Substitutions in a minibinder against an archaeal DUF86 protein

The surface covered by this 82-residue minibinder lay across helices and an adjoining loop of an archaeal DUF86 domain-containing protein. It had a largely nonpolar middle, bordered by acidic and basic side chains. All structures and outcomes here were computed by a model, and none was measured at the bench.

Target sequence: MADERVVAVKLEQIEQYHGELIEKRESLSRREFLGSTTEQRAVERMFENAIQASADLAQHVATRDFAYDGNTSKEAVRILCEHAVIDDETMMTLVTAIGFRNVLAHEYGRIDPEEVYETLRTGLDVYDSYSRQIAEWVRDSK

Starting binder sequence: MDKKLYEFLLDELGDVLEDAEYEAKKFPDSKELAEDLKDAKEVYEKFKSKGGDLEGAKEFYENDPRVKKLLKKYSKVFVKAQ

Here is the predicted structure of the unmutated complex.
Amino acid sequence: MADERVVAVKLEQIEQYHGELIEKRESLSRREFLGSTTEQRAVERMFENAIQASADLAQHVATRDFAYDGNTSKEAVRILCEHAVIDDETMMTLVTAIGFRNVLAHEYGRIDPEEVYETLRTGLDVYDSYSRQIAEWVRDSK
Amino acid sequence: MDKKLYEFLLDELGDVLEDAEYEAKKFPDSKELAEDLKDAKEVYEKFKSKGGDLEGAKEFYENDPRVKKLLKKYSKVFVKAQ
């Protein structure tokens, strides 16, 4: 069974990183973002952190509650969806986000700053939806 | 294209194929996902077949319009072959 203390810590991390991303979204114009390598790297790091915390949480729950014995975060997220812990839209968005993070972590990974900016503008809702669905699931599993 | 970059790009296309397979199975009535799966299979196999011709692999990767489409959809990324 998932450790509620680990879940709470990961939800808090996701909320923190989500809040940091929202602050960047609200403080940076498209021109400012595309013209600043410093801001691009900061936002990329914030995405990496949010996605990693989300992936770690999925791995923890899938391992402890659903006997997942693999090691890929994408499969962990899919297992959560298969057990109705999260909905289809959240699962598909997180799987895509994990792919995005994997490219950022690789030495050859280069992401078009335009794509990072688009994700900053329109791709943040998933972190709130995911956190809410996990919290609801934990409450309902009592 | 050096060999390590080729291997990375092949792994990325393999991940796209795996994701497209899962989604087409989960949503079997979607013509869009079925087309994505068909494209992902063809792109992966074609790129894999060029492992002995890395300049040809680079040319295929940069010029086949399905490559950019699939990578953007399934990872929101397009990695330039340098």

The binder met the target through its first helix, its fourth helix and the loop following each. Every variant was compared with the parent sequence, meaning the best design up to that point.

Round 1 combined p.Asp19Leu in the first helix with p.Lys73Arg in the fourth, and ranked worse. Binder Asp19 had formed salt bridges with target Lys74 and Arg78, whereas binder Lys73 only grazed target Thr96. Leucine cannot pair with those charges, a plausible cost, but the variant could not be placed reliably and neither substitution was isolated.

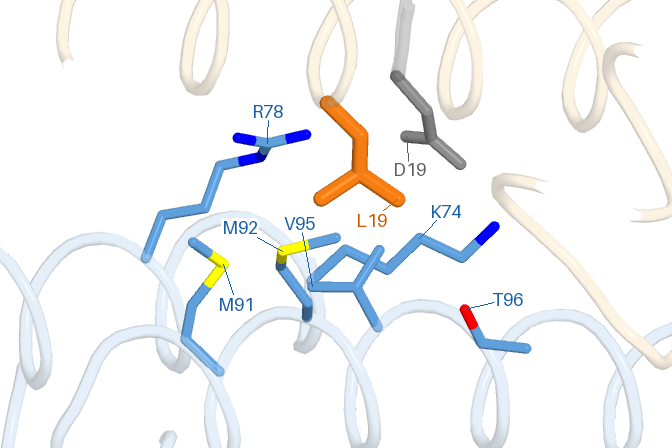
The p.Asp19Leu site near target Lys74 and Arg78, with the old side chain in gray, the new one in orange and target residues in blue. Dashes in these pictures mark polar contacts in a single prediction; some don't hold up in repeat predictions, and the text doesn't count them.

In round 2, p.Leu5Val and p.Phe8Tyr together weakened predicted binding. Both original first-helix residues had rested against target Tyr108, and the phenylalanine also met target His106 and Gly109. A shorter valine or an added hydroxyl may have spoiled that fit, although the modelled complex was too uncertain to show it.

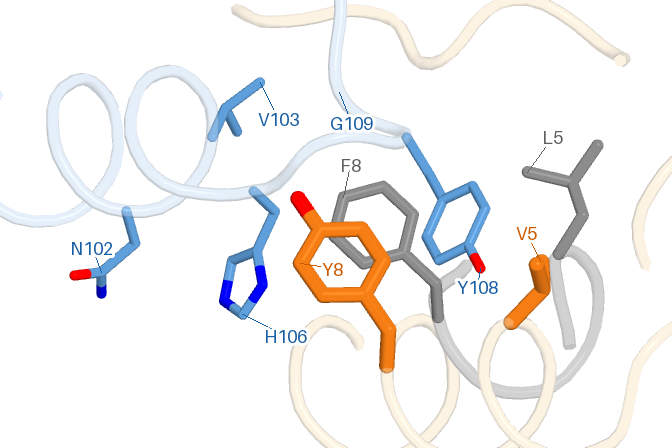
The p.Leu5Val and p.Phe8Tyr sites with target His106, Tyr108 and Gly109.

Round 3 introduced p.Ser75Val, which was computed to be highly favorable. This fourth-helix position lay against target Gly99 both before and after. Glycine leaves a hollow on a helix surface, and nonpolar valine probably filled it better than the small, polar serine. The binder's following loop also gained contacts: its Val77 packed against target Glu115, its Phe78 backbone hydrogen-bonded to that glutamate, and its Lys80 formed a backbone-to-backbone hydrogen bond with target Arg110. This variant became the parent sequence.

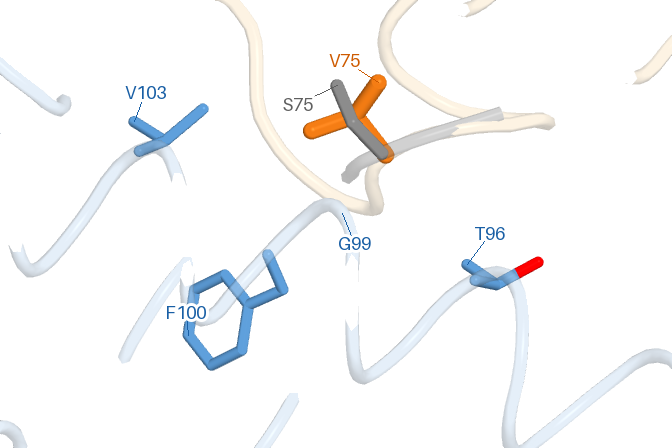
The p.Ser75Val site with target Thr96, Gly99, Phe100 and Val103.

With p.Phe78Lys in round 4, the modelled interface deteriorated sharply. This binder loop residue had engaged target Glu115 through its backbone, which lysine could in principle also do, yet no dependable binding arrangement emerged. The contacts did not explain so large a loss.

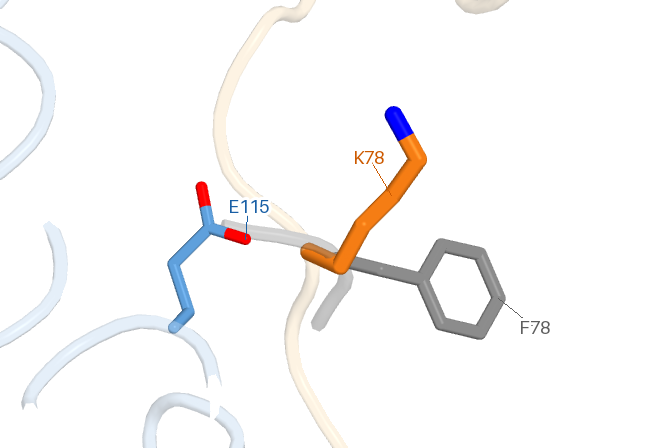
The p.Phe78Lys site with target Glu115.

Round 5 paired p.Glu23Leu with p.Lys76Gly, and predicted binding was stronger. Binder position 23, in the first helix, stayed against target Met92, now offering a nonpolar partner to the methionine. In the loop, binder Lys76 had leaned on target Thr96 and Phe100, which glycine merely brushed, and the hydrogen bond from binder Phe78 disappeared. Better nonpolar matching or a freer turn could have accounted for the gain. Both substitutions were carried forward.

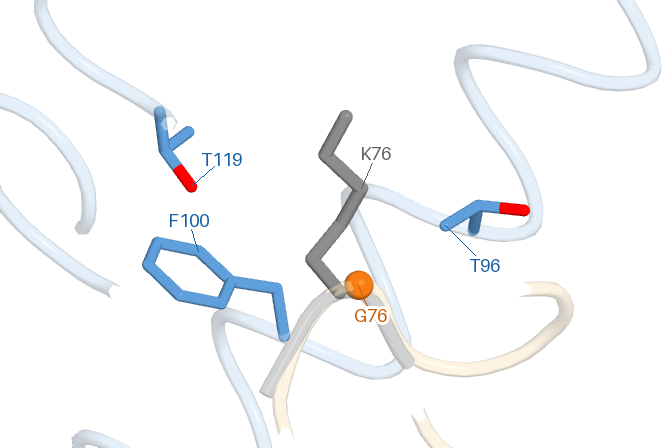
The p.Lys76Gly site with target Thr96, Phe100 and Thr119.

In round 6, p.Tyr22Arg was computed to be unfavorable. Binder Tyr22, in the first helix, had lain against target Arg78 and Met91 while hydrogen-bonding to target Glu82. Arginine made a salt bridge with target Glu75 and still touched Arg78, but brought two positive charges together. The new bridge apparently did not repay that repulsion and the lost tyrosine contacts.

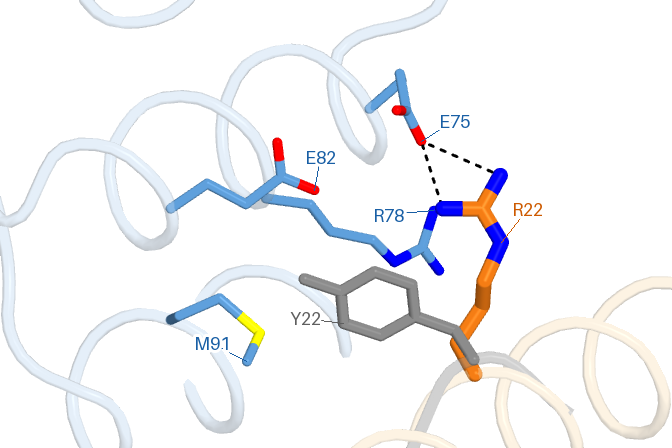
The p.Tyr22Arg site with target Glu75, Arg78, Glu82 and Met91.

The round 7 variant, carrying p.Tyr22Glu and p.Lys73Tyr, ranked far worse. The binder sat differently on the target, with its Glu22 finding no lasting partner and its Tyr73 skimming target Asn71 and Thr72 instead of Thr96. Losing the ring at position 22 may have helped unseat it, though the other substitution could also have contributed.

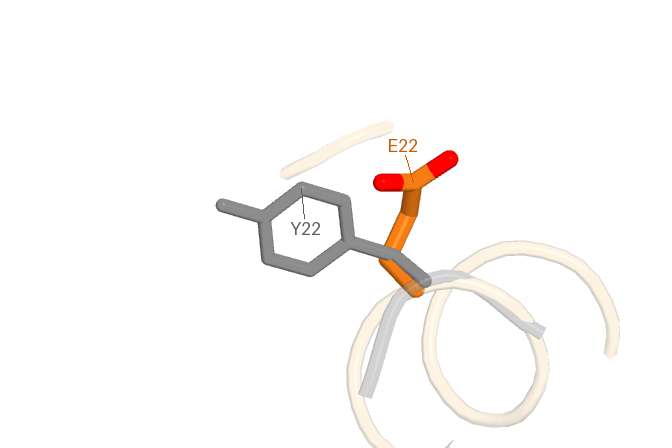
The p.Tyr22Glu site, with the earlier binder superimposed on the variant's pose.

Round 8 tried p.Tyr22Glu with p.Leu23Ile, and predicted binding was much weaker. Binder Ile23 kept the contact with target Met92. Binder Glu22 touched target Arg78 but sat near the like charge of target Glu75, and binder Phe8 lost its contact with target Val103. Taken together, the variants at position 22 suggested that neither charge could replace tyrosine's combination of ring packing and hydrogen bonding.

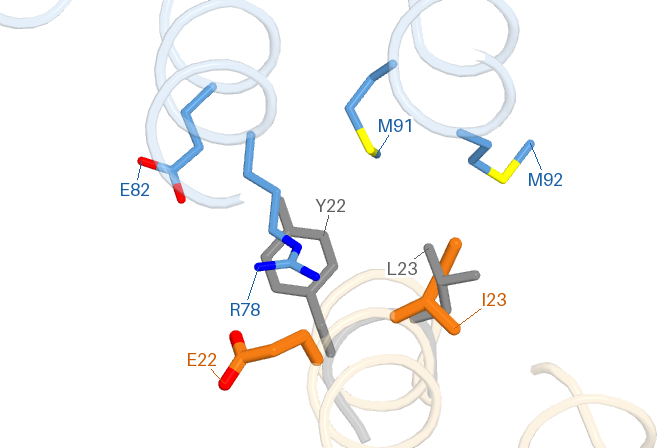
The p.Tyr22Glu and p.Leu23Ile sites with target Arg78, Glu82, Met91 and Met92.

After p.Phe27Gly in round 9, the modelled interface deteriorated. Binder Phe27, just beyond the first helix, had rested on target Asp88, whereas glycine made no persistent contact. Binder Lys26 also lost its salt bridge to Asp88 and its packing against target Met91. The ring thus seemed to steady this edge, and a new hydrogen bond from the binder's Lys73 backbone to target Thr96 did not compensate.

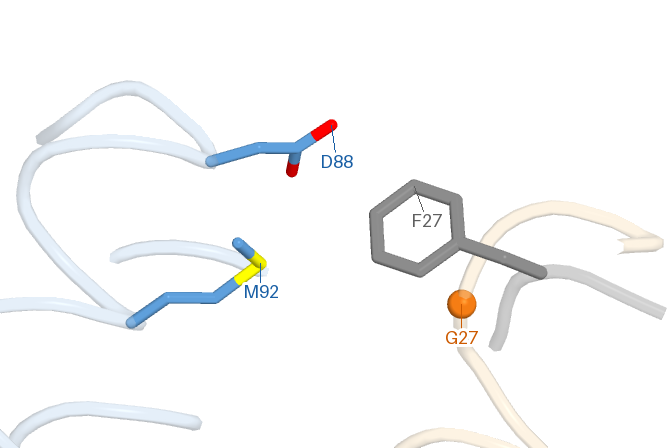
The p.Phe27Gly site with target Asp88 and Met92.

Round 10 tested p.Asp19Trp, which was computed to be highly unfavorable. Tryptophan spread across target Arg78, Met91, Met92 and Val95 but gave up the aspartate's salt bridges, and binder Tyr22 lost its hydrogen bond to target Glu82. Binder Asp15 and Glu18 took up bridges to target Lys74 and Arg78, respectively, without rescuing the design. A small acid at position 19 appeared to be worth more than broad nonpolar contact.

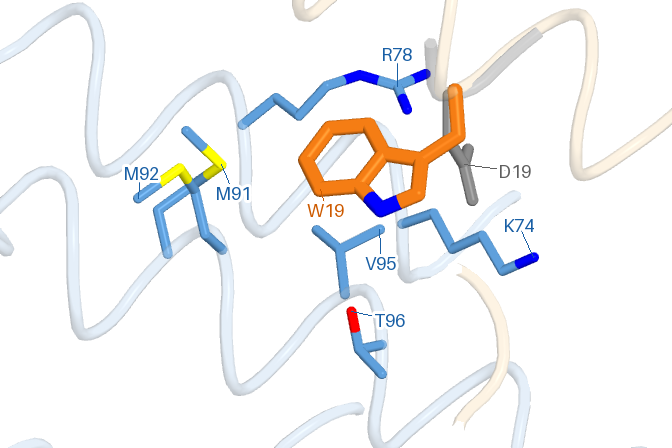
The p.Asp19Trp site with target Lys74, Arg78, Met91, Met92 and Val95.

In round 11, p.Asp19Pro with p.Lys73Arg ranked far worse. The complex was too uncertain for its contacts to be read. Proline removed the charge that had paired with target Lys74 and Arg78 and, lacking a backbone amide hydrogen, probably also disturbed the binder's first helix.

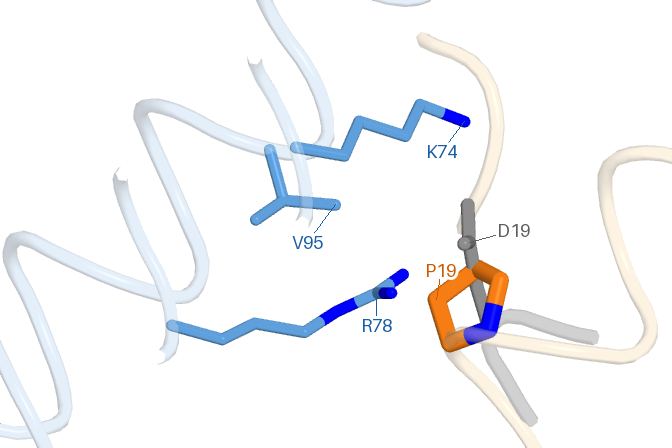
The p.Asp19Pro variant superimposed on the earlier design's pose, with target Lys74, Arg78 and Val95.

Round 12 brought p.Leu5Lys and p.Glu12Leu into the first helix, and the modelled interface improved. Binder Leu5 had by then only skimmed target Tyr108 and Arg110, whereas lysine formed a salt bridge with target Glu107, despite the nearby positive charge of Arg110. Binder Leu12 packed against target Val103, which the glutamate had scarcely reached. Binder Lys72 and Val79 also gained packing on target Glu115 and Glu107, respectively. The charge pair, the nonpolar contact or both may have helped, and both substitutions entered the parent sequence.

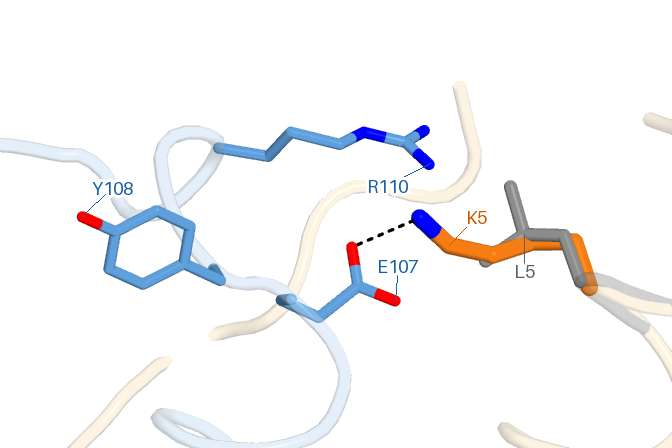
The p.Leu5Lys site with target Glu107, Tyr108 and Arg110.

For p.Asp15Thr with p.Val77Asn in round 13, predicted binding was weaker. Binder position 15, in the first helix, remained in marginal contact with target Lys74. Binder Val77 had nestled against target Phe100, Val103 and Glu115, while asparagine met target Phe100, Ile111 and Asp112, hydrogen-bonding to the Asp112 backbone. The start of the binder gained contacts with target Tyr108, but its Lys5 salt bridge and its Val75 and Val79 packing were lost. A polar amide may have been a poor match for this mostly nonpolar patch.

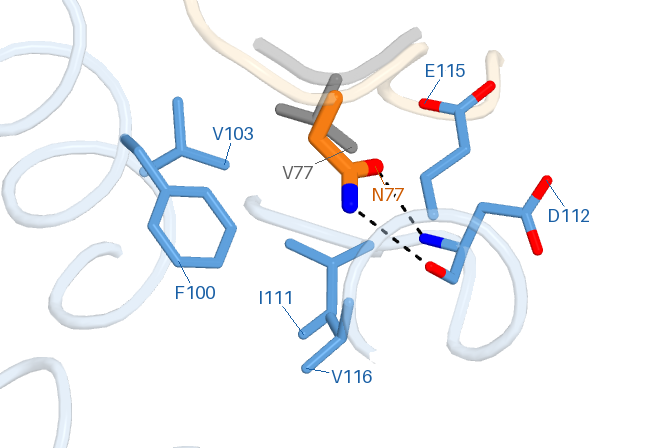
The p.Val77Asn site with target Phe100, Val103, Ile111, Asp112 and Glu115.

Round 14 combined p.Tyr74Gln and p.Gly76Val, and ranked far worse. Binder position 74, in the fourth helix, and position 76 kept the same faint contacts around target Thr96, so local contacts offered no explanation. Farther away, the start of the binder again engaged target Tyr108, while its Lys5 lost target Glu107 and its Phe8 lost target Val103. Valine may have strained the turn, or the tyrosine may have supported the binder's own fold.

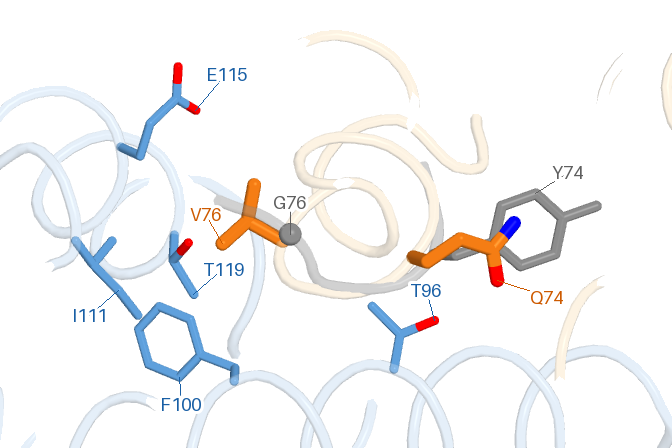
The p.Tyr74Gln and p.Gly76Val sites with target Thr96, Phe100, Glu115 and Thr119.

In round 15, p.Lys68Arg left predicted binding essentially unchanged. The fourth-helix lysine had no consistent target contact, and arginine only just reached target Glu115. Exchanging one positive side chain for another at the rim presumably mattered little, and the parent sequence was retained.

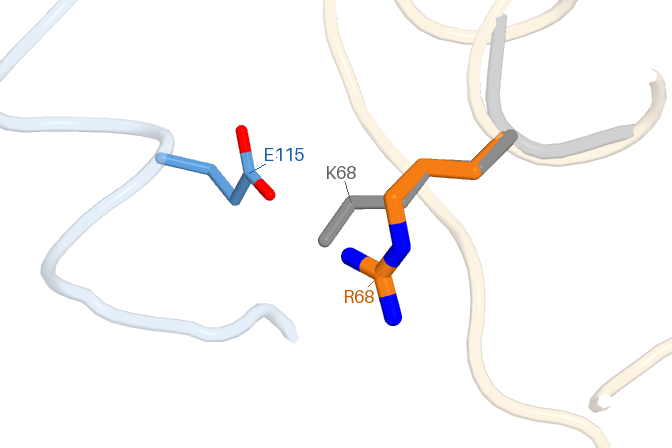
The p.Lys68Arg site with target Glu115.

Round 16 paired p.Leu23Arg with p.Val77Leu and ranked about the same. Binder Arg23 still lay against target Met92, adding hydrogen bonds to its backbone and to target Thr96. Binder Leu77 kept the valine's partners and also reached target Ile111. Among other shifts, binder Glu18 gained a salt bridge to target Arg78, while binder Asp19 lost its bridge to target Lys74. Gains and losses may have cancelled, and neither substitution was kept.

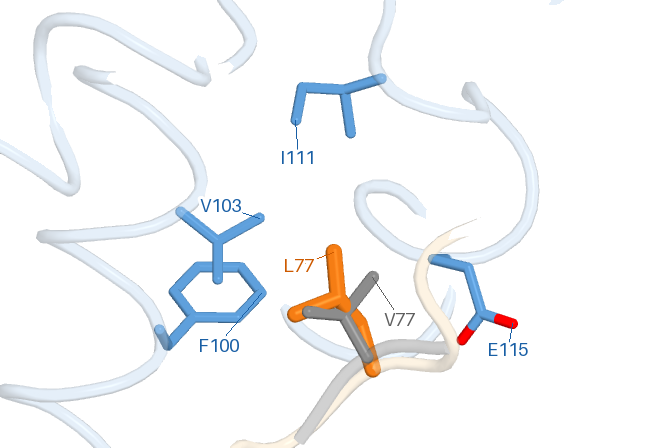
The p.Val77Leu site with target Phe100, Val103, Ile111 and Glu115.

The best design overall came from round 12 and carried p.Leu5Lys, p.Glu12Leu, p.Glu23Leu, p.Ser75Val and p.Lys76Gly. It ranked far better than the start, and its interface was predicted with confidence.

Final binder sequence: MDKKKYEFLLDLLGDVLEDAEYLAKKFPDSKELAEDLKDAKEVYEKFKSKGGDLEGAKEFYENDPRVKKLLKKYVGVFVKAQ

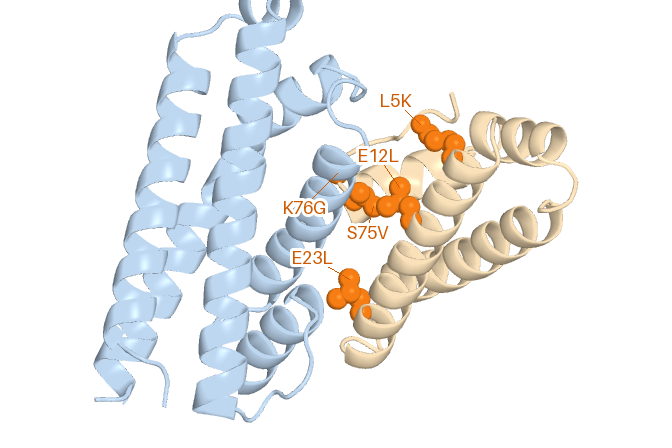
The whole final complex, with the target in pale blue, the binder in pale orange and side chains that differ from the start as orange spheres.

Against this target, the predictions favored nonpolar side chains over the middle of the site. The clearest case was binder Val75 against target Gly99, the only gain traced to a single substitution. Binder position 77, beside target Phe100 and Val103, accommodated valine or leucine, while the variant containing asparagine ranked worse. Binder Leu12 on target Val103, binder Leu23 on target Met92 and binder Gly76 were each favored as part of a pair, and arginine at position 23 was tolerated in another pair.

Around that middle, the predictions favored matched charges and aromatic rings. Binder Asp19 faced target Lys74 and Arg78, and binder Lys5, Lys26 and Lys72 faced target Glu107, Asp88 and Glu115, respectively, although these lysines were never tested alone. The preferred binder kept Tyr22 against target Arg78, Glu82 and Met91, along with its own Phe8, Phe27 and Phe78. The changes to avoid in the binder were replacing the acid at 19 with a nonpolar residue or proline, putting either charge at 22, and trading the loop phenylalanines for glycine at 27 or lysine at 78.